# Fitting a three-helix minibinder to a DUF3658 protein

This site on a DUF3658 domain-containing protein from Bradyrhizobium poses a mixed chemical problem. Aromatic and aliphatic side chains sit among acidic ones, spread over helices and loops, so a binder has to cover greasy surface while accommodating the charges beside it. All structures and binding outcomes here come from computation, not measurement.

The target: MEDELLQPIYDQYPDLEPPKSKREPVEYICELTWEEVQLPPSVTEERFDEIILSVMKPTWRKTAMMVTYVLDRCKELGLPIEGEAIAARLKVLSEADRIEGIGDLRDWFGSEVRLKD

The starting 75-residue binder: SKEEQKKIIEKIKERLRERARRLLSTMSKEEAQDQFWDAAREAMQLVQKAFGDDKKLRKEVFDMIREIFKEFFNQ

The predicted pose of the binder on its target:
Amino acid sequence: MEDELLQPIYDQYPDLEPPKSKREPVEYICELTWEEVQLPPSVTEERFDEIILSVMKPTWRKTAMMVTYVLDRCKELGLPIEGEAIAARLKVLSEADRIEGIGDLRDWFGSEVRLKD
Amino acid sequence: SKEEQKKIIEKIKERLRERARRLLSTMSKEEAQDQFWDAAREAMQLVQKAFGDDKKLRKEVFDMIREIFKEFFNQ
Repeated sequence: MEDELLQPIYDQYPDLEPPKSKREPVEYICELTWEEVQLPPSVTEERFDEIILSVMKPTWRKTAMMVTYVLDRCKELGLPIEGEAIAARLKVLSEADRIEGIGDLRDWFGSEVRLKD
Repeated sequence: SKEEQKKIIEKIKERLRERARRLLSTMSKEEAQDQFWDAAREAMQLVQKAFGDDKKLRKEVFDMIREIFKEFFNQ
């Protein structure tokens, strides 16, 4: 059995089952860019970066996992920040070589991030 | 339909919870976390194939996945 997690769903909706002889492309992409983000007035880019970096570790973690941890931290601080904004900032930080990124960071489930040390 | 959408999403939720429990009982927490997100990827792919590119739905499903992750994996 290639994937038992979703088999009960495929049994009810067989048209959804992917071909077994071919790997399906991952199509999940978050396309929000940093230029489109509006941070709350009380949150500077520097503070936002500090929050993100404080949650990160030098070990590789899935981007989705990192977004989850940063969301929790923002909730603790009372900051109305959405996951898409976090992901957009992670991409900026990776492109600026301030963190390590592997894979397409728009694909939260297929990419990973870490501190540079 | 919205009724079928809810049924599929609820079933995905049940399957992800069962997978998280099994992962934690069979391997280290660190390995289980990694494999949980691989399973989440498959679930999100199913949602996109079944319901198309619906940004609101993707956020709802991601929120559901995060709640399961937090329930089983504590930070």

Each candidate modifies the incumbent, the best design so far, and is judged against it. Edits always refer to the binder, and both chains are numbered from their first residue.

## Helix 3 and the surrounding contacts

D38R+K59R+F62V+I65M: a much worse binder, by prediction. In the starting design, D38 on helix 2 pairs with target K62. On helix 3, K59 pairs with target E82, F62 nestles against target V67, W108 and F109, and I65 has no lasting partner. The candidate cannot be placed reliably, so its contacts are unknown. Reversing a paired charge and shrinking a ring are both plausible costs.

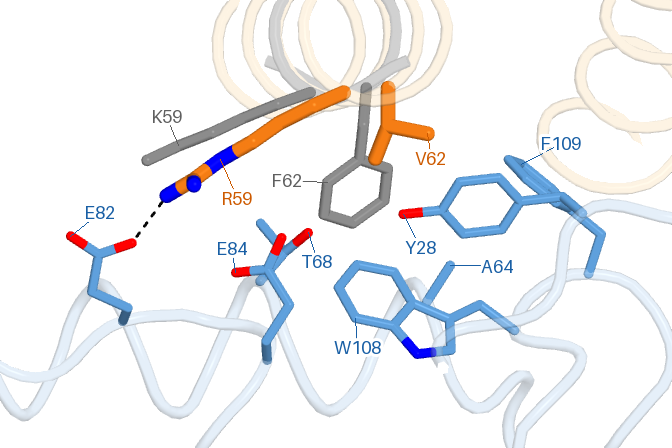
F62V and K59R near target E82, E84, W108 and F109, with old side chains gray, new ones orange and target residues blue. Throughout, dashed lines are the polar contacts of just the one model drawn; the description keeps to bonds found in a majority of the models.

With R41W+K49Y, both on helix 2, predicted binding holds steady. Tryptophan still meets target F109 but gives up arginine's contact with target V26 and salt bridge to D107. Tyrosine extends from target L16 along E17, P18 and P19. Gains and losses may cancel, and the starting design stays.

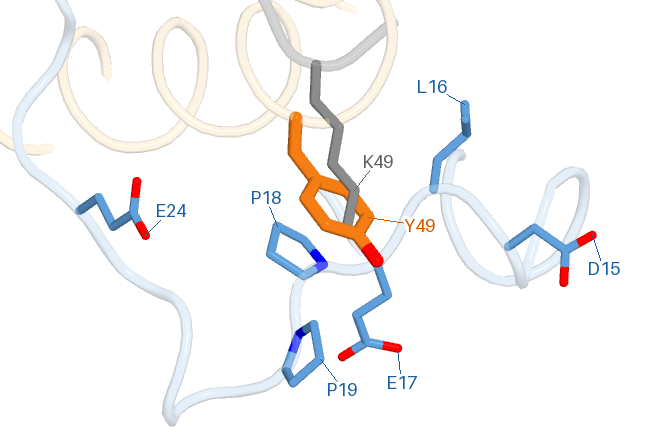
K49Y beside target L16, E17, P18 and P19.

The variant R19W+R41M+K59Y+K70R brings a predicted loss of affinity. On helix 1, W19 spreads from target L5 onto M1, E2 and E4. M41 retains only target F109, while Y59 trades the target E82 salt bridge for hydrogen bonds to I29 and E84. R70 keeps its pairing with target D72 but lies near the like-charged K75. The new contacts apparently fail to compensate.

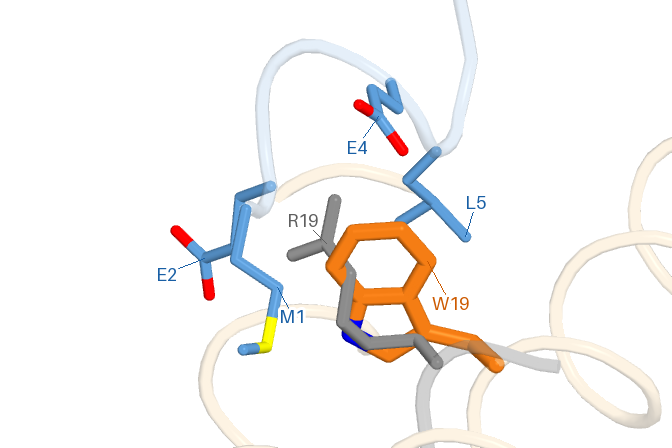
R19W beside target M1, E2, E4 and L5.

K11R+F62S is worth a look, because it is predicted to impair binding severely. K11 on helix 1 had rested against target P8 and I9, but no dependable bound arrangement emerges for the candidate. Arginine preserves the charge, so the likelier cause is a small polar serine replacing the ring in a hydrophobic patch.

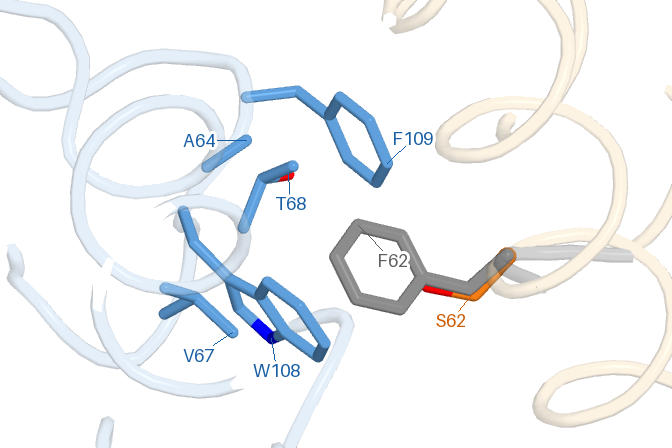
F62S among target A64, V67, T68, W108 and F109.

## The flanks of the interface

For K11M+R41G, the model expects binding to rise. Methionine keeps target P8 and I9 and adds Q12, and an uncharged chain may suit that mostly nonpolar spot. Glycine only grazes target F109, so the salt bridge to target D107 looks dispensable. Binder E30 also pairs with target R61. Neither edit can claim sole credit, and both enter the incumbent.

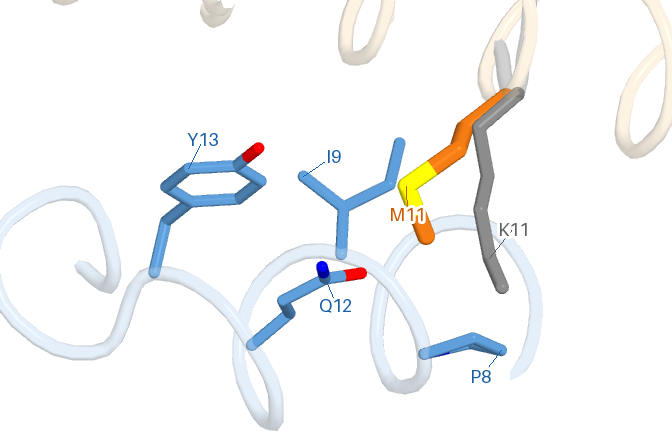
K11M beside target P8, I9, Q12 and Y13.

With E42K+Q48I+K55R+K70L, the binder appears in the model to hold the target more tightly. On helix 2, position 42 moves from touching target L5 to a salt bridge with D3, and position 48 shifts from target E27 to the hydrophobic V26 and Y28. On helix 3, the previously unengaged position 55 pairs with target E84. L70 rests on target T68 and D72, giving up a salt bridge but removing a positive charge near target K75. Better matching of charge and greasiness is a reasonable reading, and all four edits are carried forward.

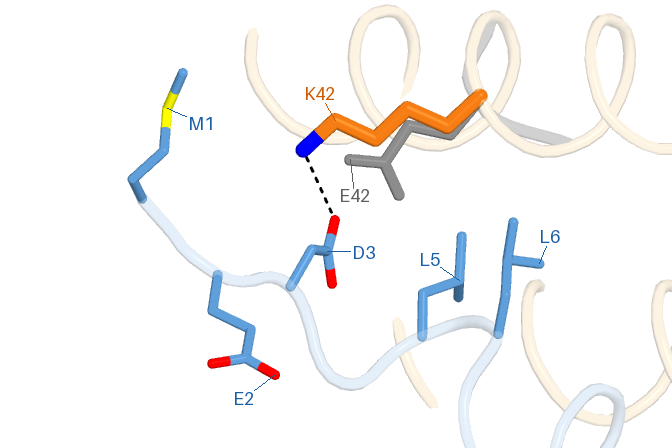
E42K near target E2, D3, L5 and L6.

## The middle of the binding face

W37Q+Q45L+K49R+Q75D: a far weaker predicted binder. The tryptophan on helix 2 spans target K62, A64, M65, T68 and F109, whereas glutamine reaches only K62 and M65. L45 loses a backbone hydrogen bond to target V26 but adds contact with E27. R49 leaves target V26 for Y10 and P18, and the terminal D75 pairs with target R61. The missing ring is the leading suspect.

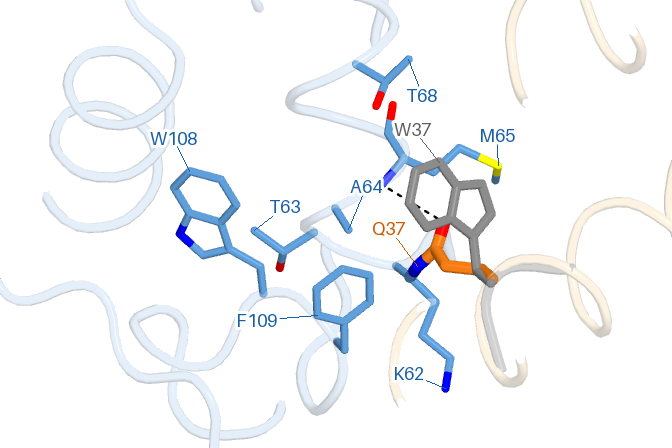
W37Q facing target K62, A64, M65, T68 and F109.

With K7R+Q33H+R58F+F69L, predicted binding weakens. Position 7 on helix 1 brushes target Y13 either way, while H33 on helix 2 loses glutamine's hydrogen bond to target Y69. On helix 3, F58 gains target W108 and F109 but forfeits a hydrogen bond to the I29 backbone. L69 drops away from target M65, T68 and Y69. Any of these losses could contribute.

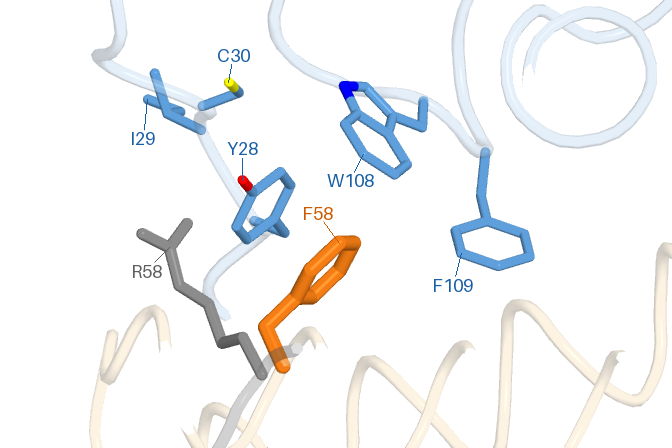
R58F near target Y28, I29, W108 and F109.

The variant L46Y+A50Q, on helix 2, comes out at predicted parity. Tyrosine keeps target L6 and Y10 but loses I9, while glutamine adds a backbone hydrogen bond at target L16. The binder's K42 also loses its salt bridge. This looks like an even trade, and the incumbent stands.

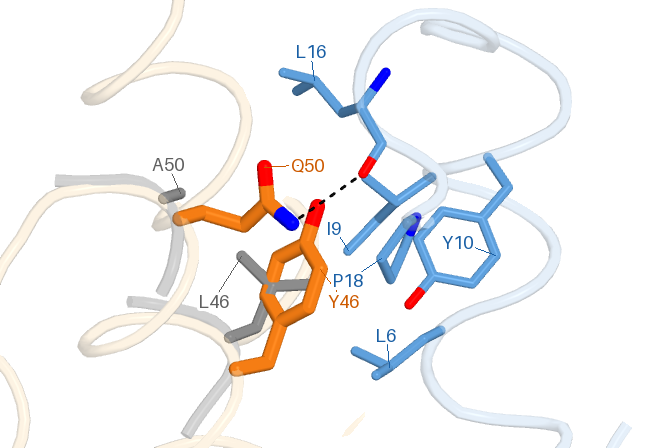
L46Y and A50Q beside target L6, I9, Y10 and L16.

I8T+F62A merits attention because it sharply reduces predicted binding. On helix 1, threonine only skims the target Y13 that isoleucine leaned on. Alanine loses phenylalanine's hold on target A64, V67, W108 and F109. Valine, serine and alanine at binder position 62 have now each accompanied a steep drop, suggesting that the ring matters, although none is tested alone.

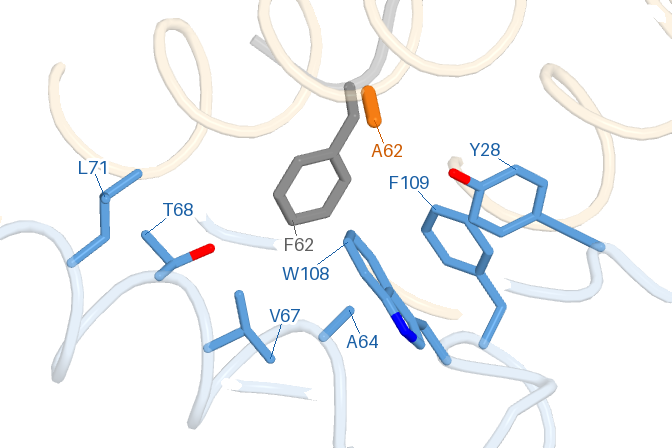
F62A facing target A64, V67, W108 and F109.

For I12F+R19N+M44Q+F69Y, the model expects binding to fall steeply. On helix 1, F12 makes poorer contact with target I9, and N19 loses arginine's salt bridge to target D3, as does the unedited K42. Q44 sets a polar amide against target Y28 and F109, where methionine lay. The new tyrosine hydrogen-bonds to target Y69 but leaves T68. Lost charge pairing and a poorer hydrophobic match could both be responsible.

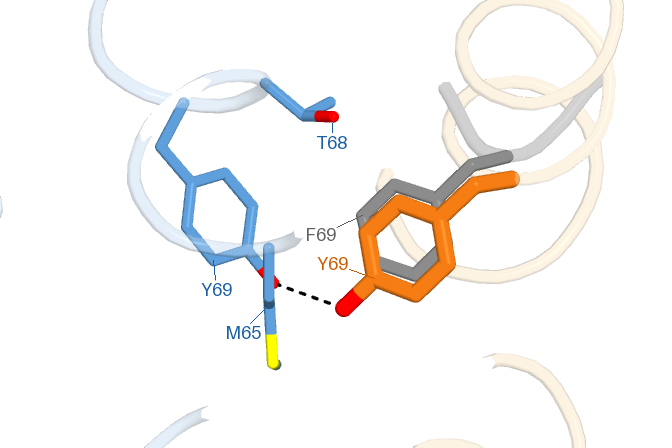
F69Y beside target M65, T68 and Y69.

With K49R+R66A, the binder is predicted to grip the target more tightly. R49 again exchanges target V26 for a hydrogen bond to Y10 and contact with P18. A66 on helix 3 keeps target T68 and relinquishes L71. The hydrogen bond may help, as may shedding a bulky charge, and both edits join the incumbent. K49R thus seems unlikely to explain the earlier drop alongside W37Q.

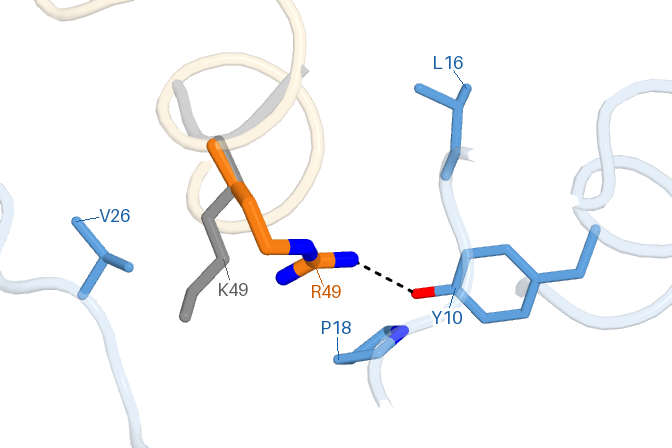
K49R among target Y10, L16, P18 and V26.

## Along helix 2 and its neighbors

W37F+F73M: no change in predicted binding. Phenylalanine covers tryptophan's footprint except target T68, and binder D34 gains a salt bridge to target K62. M73 on helix 3 loses an already faint contact with target Y69. A smaller ring seems adequate at position 37, but the incumbent stays.

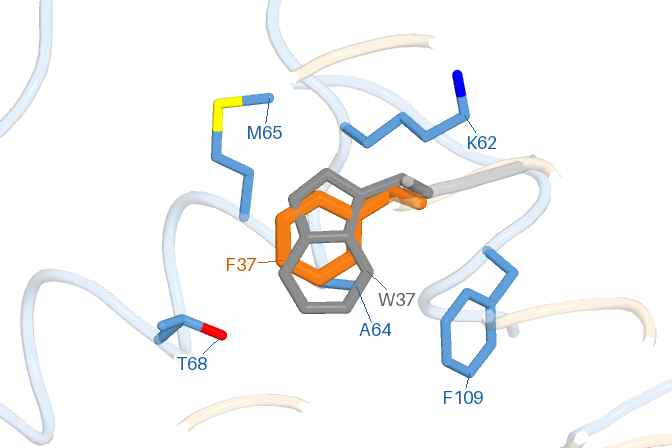
W37F against target K62, A64, M65 and F109.

With E4V+A40S, modelled binding stays level. Position 4 on helix 1 touches target Y13 with either side chain, and position 40 on helix 2 remains only lightly against target F109. Neither seems sensitive to these changes in polarity.

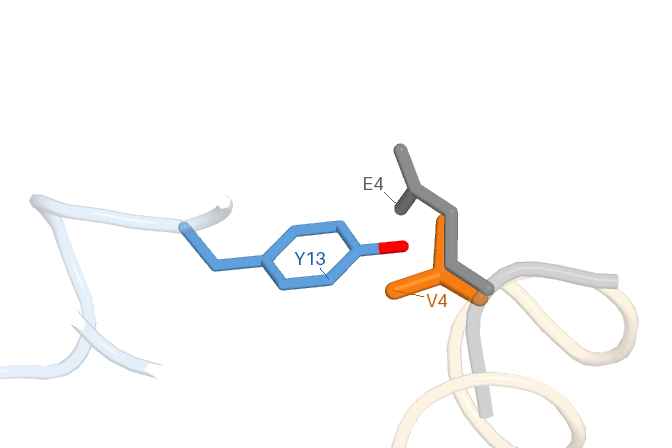
E4V beside target Y13.

The variant W37F+Q45M yields about the same predicted affinity. This time F37 misses both target T68 and F109, while position 45 moves from target P25 onto V26, E27 and Y28. Phenylalanine is again tolerated, and methionine's wider reach brings no net advance.

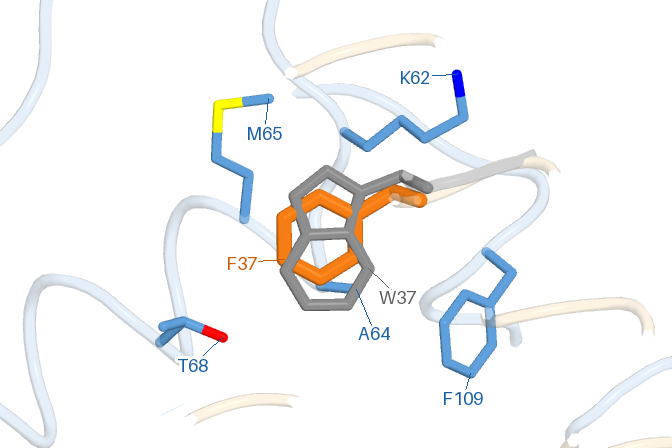
W37F near target K62, A64, M65, T68 and F109.

K42E+Q45R is instructive because it leaves predicted binding essentially unmoved. Glutamate gives up the target D3 salt bridge and sits near the like-charged E2, while R45 shifts from target P25 to V26. The contacts do not explain this tolerance, but it cautions against crediting E42K for the earlier gain.

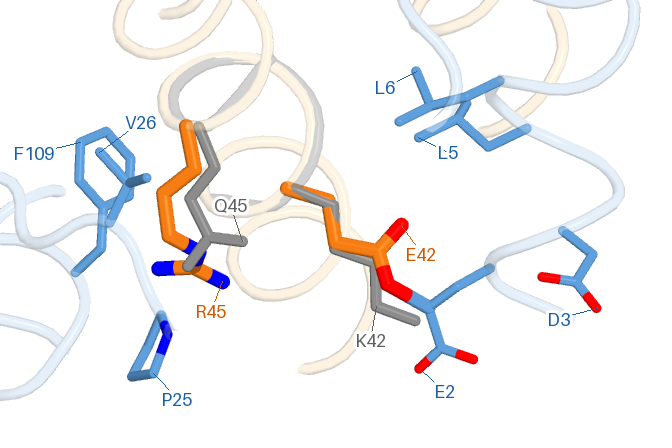
K42E and Q45R near target E2, D3, P25 and V26.

For A39M+Q45L+L46F+F69Y, the model expects binding to hold. M39 settles more fully on target L5, L45 covers target V26, E27 and Y28, and F46 adds target L16. The tyrosine again hydrogen-bonds to target Y69, but binder R49 loses its bond to target Y10. The incumbent remains. Since Q45L and F69Y are tolerated here, their companions probably drove the earlier losses.

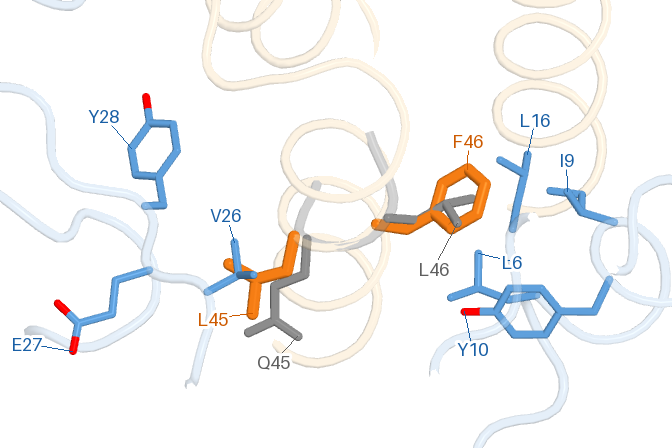
L46F and Q45L along target L6, I9, Y10, L16, V26, E27 and Y28.

## What the target asks of a binder

The best design carries K11M+R41G+E42K+Q48I+R66A+K70L together with K49R+K55R. It is predicted to bind far better than the start, with a confidently modelled interface.

Its sequence: SKEEQKKIIEMIKERLRERARRLLSTMSKEEAQDQFWDAAGKAMQLVIRAFGDDRKLRKEVFDMIAEIFLEFFNQ

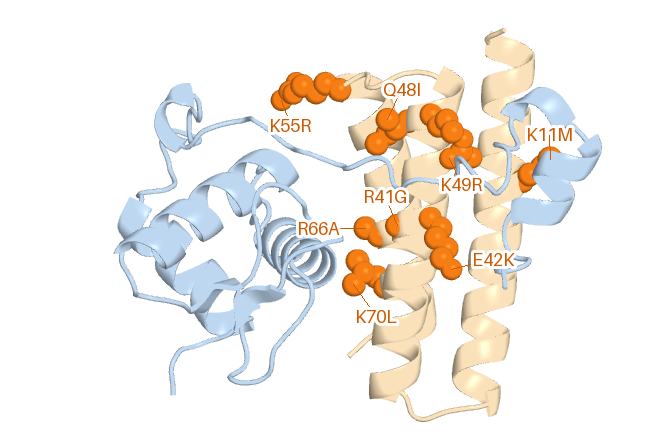
The final complex, with the target pale blue, the binder pale orange and side chains that differ from the start as orange spheres.

The predictions most clearly favor aromatic rings at two binder positions: phenylalanine at 62, against target V67, W108 and F109, and tryptophan or phenylalanine at 37, over target K62, A64 and M65. They also lean toward phenylalanine or tyrosine at 69, facing target M65 and Y69.

Around these, the favored design uses hydrophobic side chains at 11, 44, 46, 48 and 70, and small residues at 41 and 66. It keeps R19 by the target's acidic N-terminus, and has D38 paired with target K62, R55 paired with target E84, and Q33, R49 and R58 supplying hydrogen bonds. Because edits come in groups, these individual roles are inferences. Positions 4, 40, 42 and 45 look permissive.

The predictions argue against shrinking position 62, against glutamine at 37 and, more tentatively, against leucine at 69 or replacing R19. Extra bulk at the edges does not by itself improve predicted binding.